# Fitting an antibody to an acidic site on Helmi_02360

A tryptophan on a helix, flanked by aspartates and glutamates, marks this site on the target, UPF0473 protein Helmi_02360 from Heliobacterium modesticaldum. The binder is an antibody Fv. All structures and binding outcomes here come from computation, not measurement.

Target sequence: MDQEQENIIVLTDEDGNELEFEELDRVEVDGKEYAILLPLDDEEDEAIILRVEYEENGEEVFSHIEDDEEWEKVADFWQELSEEDGEEE

Starting Fv: VH: QVQLVQSGAEVKKPGASVKVSCKASGYTFTRHNMHWVRQAPGQGLEWMGYINPEKGRTKYHQNFKDRVTMTRDTSISTAYMELSRLRSDDTAVYYCARDKEPRSIIGVFEYWGQGTTVTVSS VL: DIVMSQSPSSLSASVGDRVTITCKSSQSLYDFWYDKELLAWYQQKPGKSPKLLIYWAKRLESGVPDRFSGSGSGTDFTLTISSLQPEDFATYYCQQYYSGVTFGQGTKLEIK

Backbone model:
């Protein structure tokens, strides 16, 4: 079967622990790119949102959104996209 | 506008069960978890658990795990909390409360029902 | 459970006073993936449901007057009312949502 797991991202926390995330969506707001990630080992239904940037070699870099208004704007935009698309769940 | 309307007050004997309803309107019922929080007379707030209305999945606080059942009927946008084997110290106001943001801010209660008083007395 | 301890249990103050309420958690409420302190504050008046004031320790809920502010990090948090108004006499609760949900025992703010 198709072995592409394009939606799985592995990130490292501050203690060096690796966590696996499902990438639920990738969105652009105000010219910046964001990833919506769901922790695979967390039984909660709570997703996180990180900013996506690229190094010169094309490697993705994920960083925190420190501005609360920026974070909420991205979350609201993603919510609106899910409602407009209807049957994505 | 979001509104959570709960069923009316109940008076029960020890050993009985109570089922409280919470009817939601003004938002997509299945997109937000519904929590239940109680408050005994003169006491603080005590979280009991939540239900994910889309999937029906529940998470209960350990203190209630053996006695509480949370359910929902998505066709009428209503959540239910049933507490069995009632004791006098279950006398409280029971609230339903909705998460602030779907799937991205869980455990922050922006909207609350008006509360349902349950009195357990011999 | 994460234990939430509020101080003081009650206080009396006059309109116009600056009021400070503290909340301590039994463990850090900082979530690395959110980069946030997962703490909220609620106001409750007699016979009414709680009202959300602040989340993420410092973020003011929409429609809440800016005389309310939150501060703190890790295990120590503070709610401040900069100039007390008559409608602010209520009971205040802190709440963690880092692991499950627990509330502080409440702080009753009374008119002097």
């Amino acid at each position: 079967m198709d072995q592409e797991q394009e939606n799985i991202i592995v990130l490292t926390d501050e203690d060096g622990n690796e966590l696996e995330f499902e990438e639920l969506d990738r969105v652009e707001v105000d010219g910046k790119e964001y990833a919506i990630l769901l922790p695979l080992d967390d039984e909660e239904d709570e997703a996180i949102i990180l900013r996506v940037e690229y190094e010169e070699n094309g490697e993705e870099v994920f960083s925190h959104i420190e501005d609360d208004e920026e974070w909420e704007k991205v979350a609201d935009f993603w919510q609106e996209l899910s409602e407009e698309d209807g049957e994505e769940e | 506008q979001v509104q959570l309307v709960q069923s009316g007050a109940e008076v029960k004997k020890p050993g009985a069960s109570v089922k409280v309803s919470c009817k939601a309107s003004g938002y997509t019922f299945t997109r937000h978890n519904m929590h239940w929080v109680r408050q005994a007379p003169g006491q603080g707030l005590e979280w009991m658990g939540y239900i994910n209305p889309e999937k029906g999945r529940t998470k209960y606080h350990q203190n209630f795990k053996d006695r509480v059942t949370m359910t929902r009927d998505t066709s009428i946008s209503t959540a239910y909390m049933e507490l069995s084997r009632l004791r006098s110290d279950d006398t409280a106001v029971y609230y339903c409360a909705r998460d602030k943001e779907p799937r991205s801010i869980i455990g922050v209660f922006e909207y609350w029902g008006q509360g349902t008083t349950v009195t357990v007395s011999s | 459970d994460i234990v939430m301890s509020q101080s003081p249990s009650s206080l009396s103050a006059s309109v116009g006073d600056r009021v400070t309420i503290t909340c301590k958690s039994s463990q850090s409420l900082y979530d690395f993936w959110y980069d946030k302190e997962l703490l909220a504050w609620y106001q409750q008046k007699p016979g009414k449901s709680p009202k959300l004031l602040i989340y993420w320790a410092k973020r003011l809920e929409s429609g809440v007057p800016d005389r309310f502010s939150g501060s703190g990090s890790g295990t120590d948090f503070t709610l401040t009312i900069s100039s007390l108004q008559p409608e602010d006499f209520a009971t205040y609760y802190c709440q963690q949502y880092y692991s499950g949900v627990t509330f502080g025992q409440g702080t009753k703010l009374e008119i002097k």

Numbering runs sequentially along each chain, following no antibody scheme. In the starting model, heavy-chain CDR-H3 and light-chain CDR-L1 and CDR-L2 surround that tryptophan, target Trp71. Each design modifies the template, the best design so far, and is compared with it.

## 1. Light-chain W33F/W56N

Light-chain W33F/W56N is predicted to be severely damaging. In the template, light-chain Trp33 lies against a hydrophobic patch of target Leu11, Leu19, Phe21 and Ile48, while light-chain Trp56 covers target Asp68, Trp71 and Glu72. With both shrunk, no reliable complex emerges, plausibly because too much buried surface is lost.

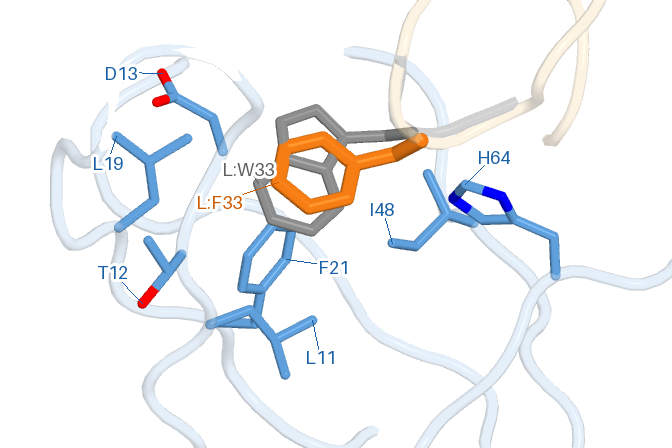
Light-chain W33F near target Leu11, Leu19, Phe21 and Ile48, with the old side chain gray, the new orange and the target blue. Each close-up shows one of several predicted models, with close polar atoms joined by dashes; only those that persist from model to model count as bonds in the text.

## 2. Light-chain D35G/R59Y

Light-chain D35G/R59Y comes out far behind in the prediction. Light-chain Asp35 originally touches target His64, and light-chain Arg59 forms a salt bridge with target Glu72. The new binding geometry is uncertain. Glycine may loosen CDR-L1, and tyrosine cannot supply arginine's charge; either could be responsible.

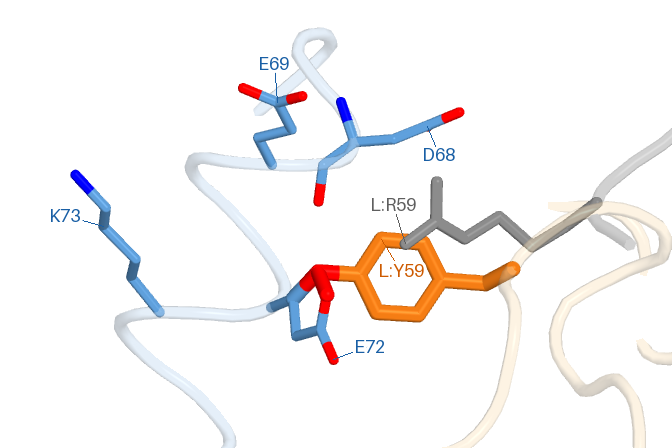
Light-chain R59Y beside target Asp68, Glu69 and Glu72.

## 3. Heavy-chain I106G, light-chain F32S

The prediction puts I106G/F32S far behind. Heavy-chain Ile106 normally rests on target Asp45 and Glu46, and light-chain Phe32 on target Asp13, Glu14 and His64. Trimming both probably strips packing from two loops at once, and the Fv can no longer be placed reliably.

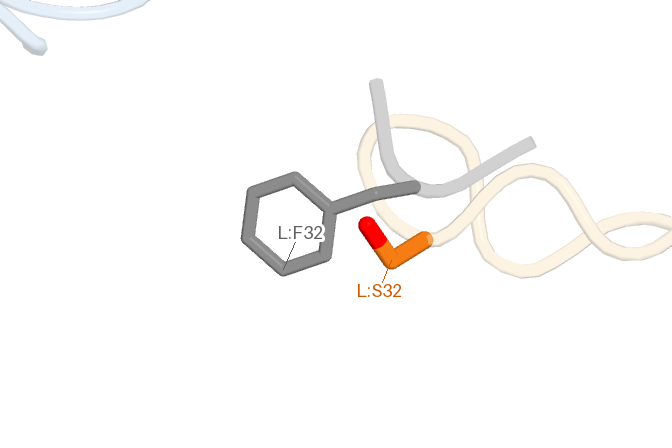
Light-chain F32S, with the old binder overlaid on the new pose and no target residue near enough to draw.

## 4. Heavy-chain S104K, light-chain R59H

S104K/R59H is predicted to be tolerated, without gain. At heavy-chain position 104, lysine exchanges serine's contact with target Trp71 for a salt bridge to target Glu46. Light-chain His59 replaces a salt bridge with hydrogen bonds to target Asp68 and Glu72. Gains and losses appear to cancel, and the template stays.

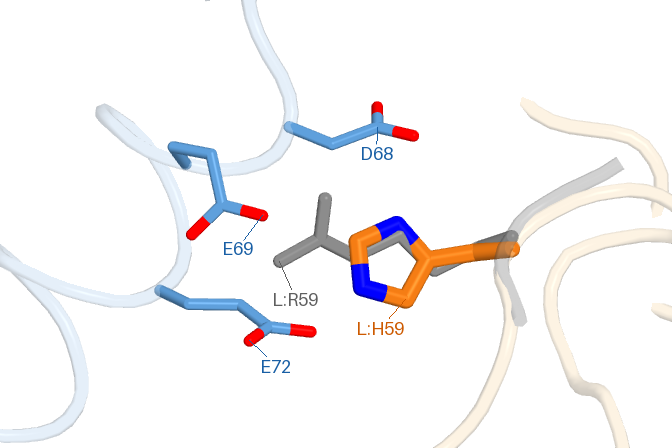
Light-chain R59H with target Asp68, Glu69 and Glu72.

## 5. Heavy-chain S104Y, light-chain F32H

With S104Y/F32H, the predicted damage is large. No trustworthy pose remains to explain it. Tyrosine may crowd the space where heavy-chain Ser104 meets target Trp71, or the more polar histidine may substitute poorly for light-chain Phe32 against target His64.

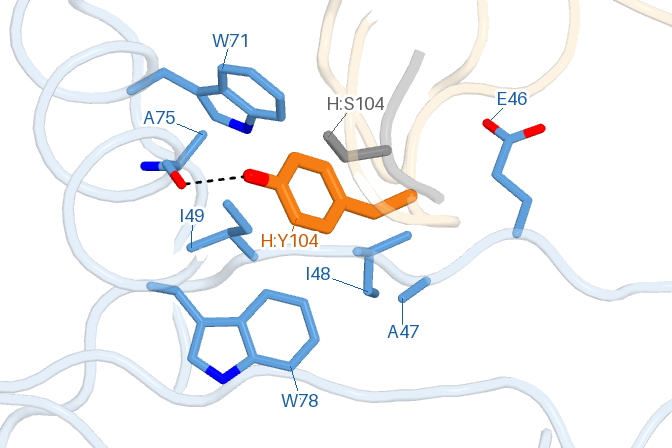
Heavy-chain S104Y among target Glu46, Ile48, Trp71 and Trp78.

## 6. Light-chain K36R

Light-chain K36R is predicted to be strongly advantageous and becomes the template. Lysine offers a salt bridge to target Asp68. Arginine keeps it, adds hydrogen bonds to the target backbone at Ile65 and Glu66, and lies against target Trp71. Since charge is unchanged, the benefit probably comes from the flat guanidinium group, which can donate several hydrogen bonds while packing against a ring.

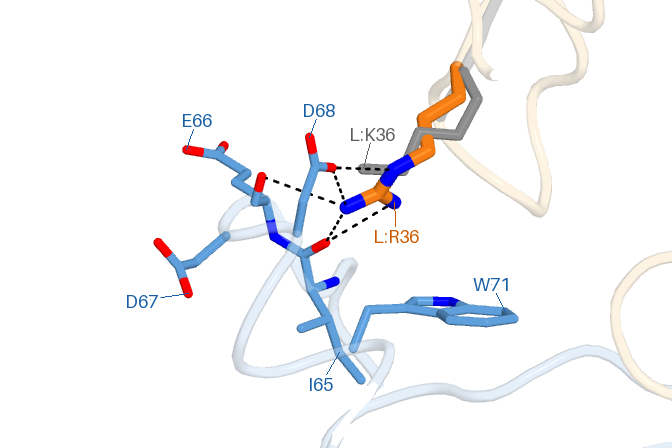
Light-chain K36R with target Ile65, Glu66, Asp68 and Trp71.

## 7. Heavy-chain R31F

Heavy-chain R31F comes out about level in the prediction and is not kept. Phenylalanine preserves arginine's packing against target Ser82 and Glu83 but loses its hydrogen bond to the Ser82 backbone. A new bond from heavy-chain His32 to target Gln79 may compensate.

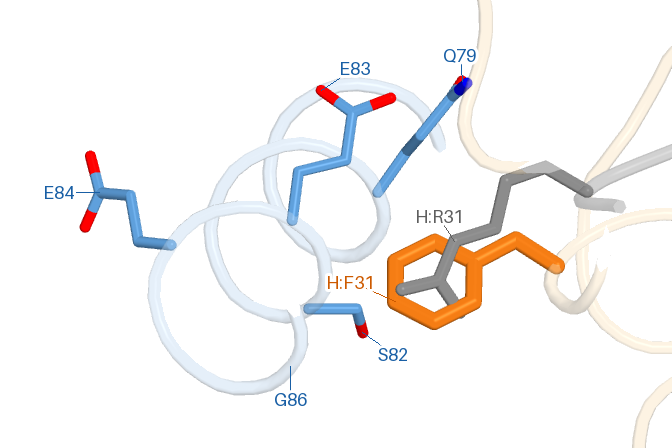
Heavy-chain R31F near target Gln79, Ser82 and Glu83.

## 8. Heavy-chain K100Q/I105L

Heavy-chain K100Q/I105L makes little predicted difference, so the template stands. Heavy-chain Lys100 only grazes target Glu72, so glutamine presumably has little to lose. Heavy-chain Leu105 retains isoleucine's contact with target Trp71 and adds a backbone hydrogen bond to target Glu46, suggesting that either aliphatic shape fits.

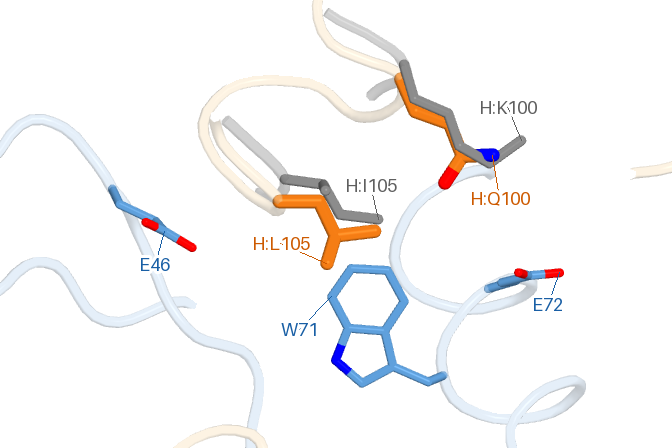
Heavy-chain K100Q/I105L with target Glu46, Trp71 and Glu72.

## 9. Heavy-chain P102N, light-chain W56K

P102N/W56K falls far behind in the prediction. Heavy-chain Asn102 still touches target Gln79 and adds a hydrogen bond to target Ser82. Light-chain Lys56 gains a salt bridge to target Asp68 but forfeits tryptophan's broad packing, and light-chain Arg36 also loses contact with target Trp71. The new polar contacts seem unable to repay the lost packing, even on an acidic surface.

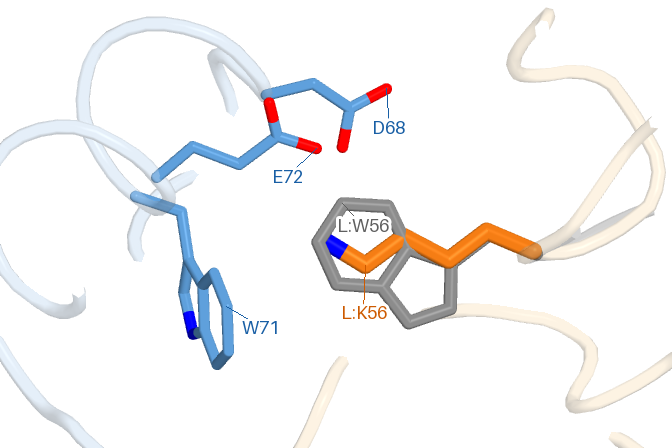
Light-chain W56K beside target Asp68, Trp71 and Glu72.

## 10. Light-chain Y55E/W56E

Severe damage is predicted for light-chain Y55E/W56E. Both original rings contact target Glu72, the tyrosine through a hydrogen bond as well as packing. Glutamates remove those rings and would bring negative charge toward target Asp68 and Glu72, which may explain why no dependable pose is found.

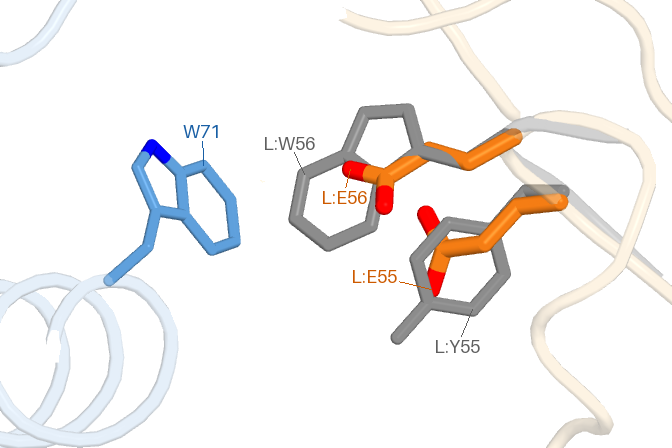
Light-chain Y55E/W56E and target Trp71, with the old binder overlaid on the new pose.

## 11. Heavy-chain R103V, light-chain Y55N

R103V/Y55N is predicted to be tolerated but no better, and is set aside. Heavy-chain Val103 touches target Trp78 and keeps the hydrogen bond to target Ala47, which uses only backbone atoms. Light-chain Asn55 lets go of target Glu72, while heavy-chain Lys100 forms a salt bridge to it, perhaps offsetting the loss.

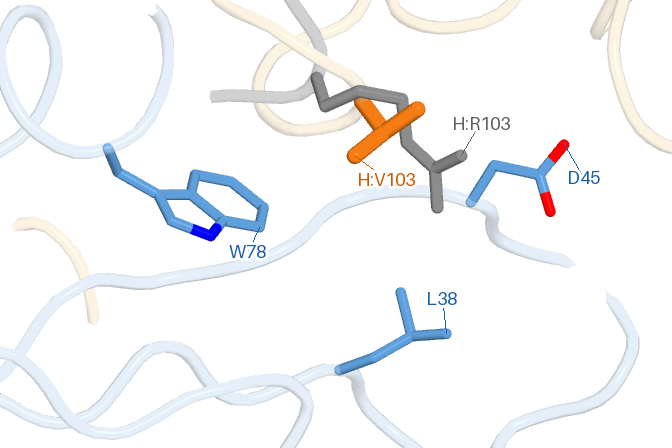
Heavy-chain R103V near target Leu38, Asp45 and Trp78.

## 12. Heavy-chain P102Y/E110Q

Heavy-chain P102Y/E110Q comes out ahead in the prediction, and both changes enter the template. Proline touches target Gln79, whereas the larger tyrosine also reaches target Trp78. Heavy-chain position 110 makes no persistent contact before or after, though removing its charge could ease long-range repulsion. The two contributions cannot be separated.

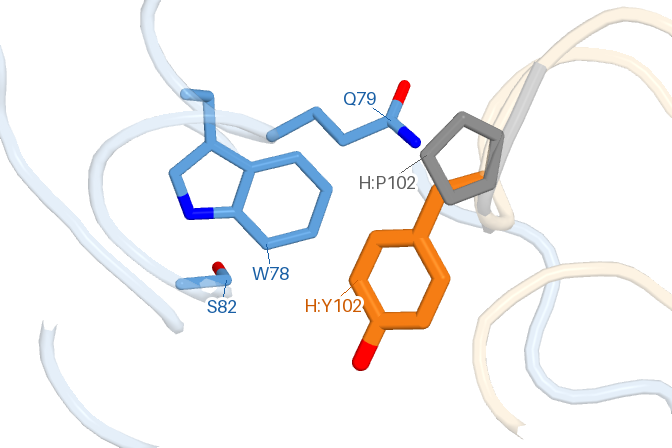
Heavy-chain P102Y with target Trp78, Gln79 and Ser82.

## 13. Heavy-chain R31F, light-chain E61Q

R31F/E61Q is predicted to be advantageous and is carried forward. Heavy-chain Phe31 gives up arginine's hydrogen bond but spans target Gln79, Ser82 and Glu83, while heavy-chain Tyr102 gains a hydrogen bond to target Ser82. Light-chain position 61 stays out of regular contact. Because R31F alone is neutral in design 7, the gain may reflect the removed negative charge, cooperation with the new tyrosine, or both.

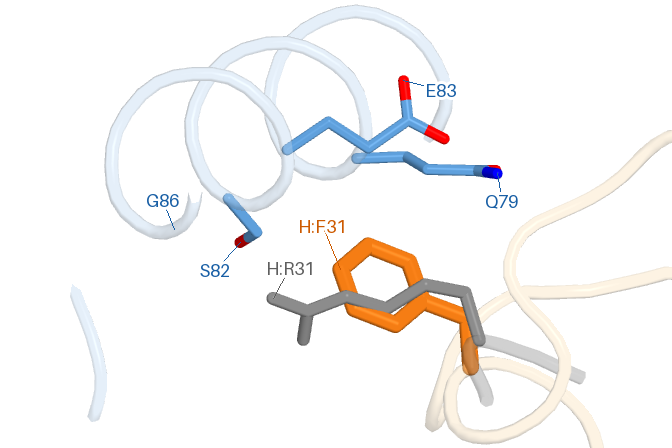
Heavy-chain R31F against target Gln79, Ser82 and Glu83.

## 14. Heavy-chain R57M, light-chain F32L

The prediction places R57M/F32L behind the template. Heavy-chain Met57 touches target Glu44 but lacks arginine's salt bridge to target Asp45 and hydrogen bond to the target Glu43 backbone. Light-chain Leu32 keeps its backbone bond to target His64 yet loses packing on that residue and target Glu14. Either loss could matter.

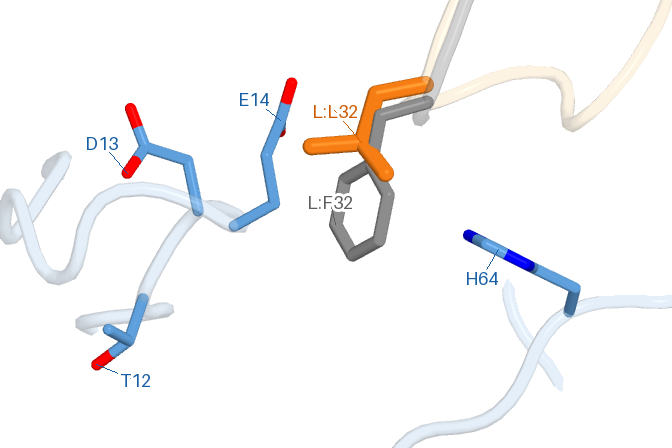
Light-chain F32L near target Asp13, Glu14 and His64.

## 15. Heavy-chain N52Y, light-chain F32M

N52Y/F32M is predicted to be damaging and is dropped. Heavy-chain Tyr52 turns a marginal contact with target Asp45 into packing and a hydrogen bond, but heavy-chain Arg57 loses its salt bridge there. Light-chain Met32 no longer packs against target His64. Both losses echo design 14, suggesting that at least one is costly.

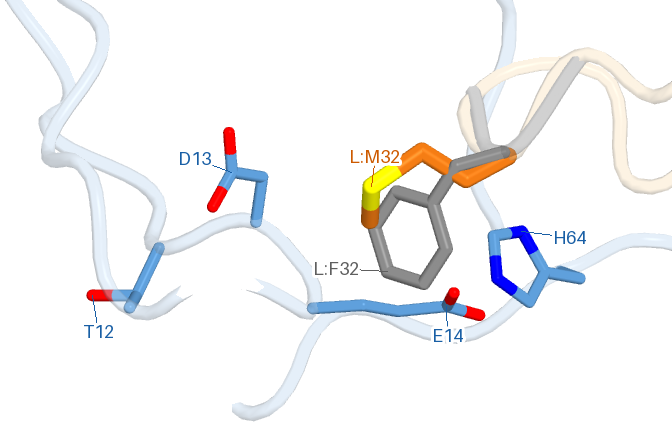
Light-chain F32M near target Asp13, Glu14 and His64.

## What the target asks of a binder

Design 13 is the best overall, far ahead of the start in the prediction and with a confidently modelled interface. It carries heavy-chain R31F/P102Y/E110Q and light-chain K36R/E61Q.

Final Fv: VH: QVQLVQSGAEVKKPGASVKVSCKASGYTFTFHNMHWVRQAPGQGLEWMGYINPEKGRTKYHQNFKDRVTMTRDTSISTAYMELSRLRSDDTAVYYCARDKEYRSIIGVFQYWGQGTTVTVSS VL: DIVMSQSPSSLSASVGDRVTITCKSSQSLYDFWYDRELLAWYQQKPGKSPKLLIYWAKRLQSGVPDRFSGSGSGTDFTLTISSLQPEDFATYYCQQYYSGVTFGQGTKLEIK

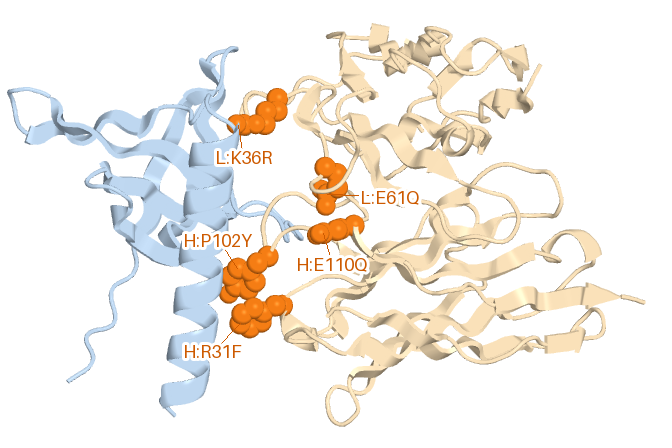
The final complex, with the target pale blue, the binder pale orange and side chains that differ from the start as orange spheres.

The predictions favor arginine at light-chain position 36, the only change advantageous on its own, where it engages the target's backbone, Asp68 and Trp71 together. They also favor keeping large aromatics: light-chain Phe32 against target His64, light-chain Trp33 on the hydrophobic strand patch, and light-chain Trp56 over target Trp71. Every design replacing one falls behind, although always alongside a second change.

On the heavy chain, the favored arrangement has aromatics at 31 and 102 along the target helix, aliphatic residues at 105 and 106, and arginine at 57 facing the acidic loop. Heavy-chain positions 100 and 103 appear more permissive, and neutralizing peripheral binder glutamates may help. The predictions argue against shrinking the central rings, placing acids opposite target Asp68 and Glu72, or trading broad aromatic packing for a lone salt bridge.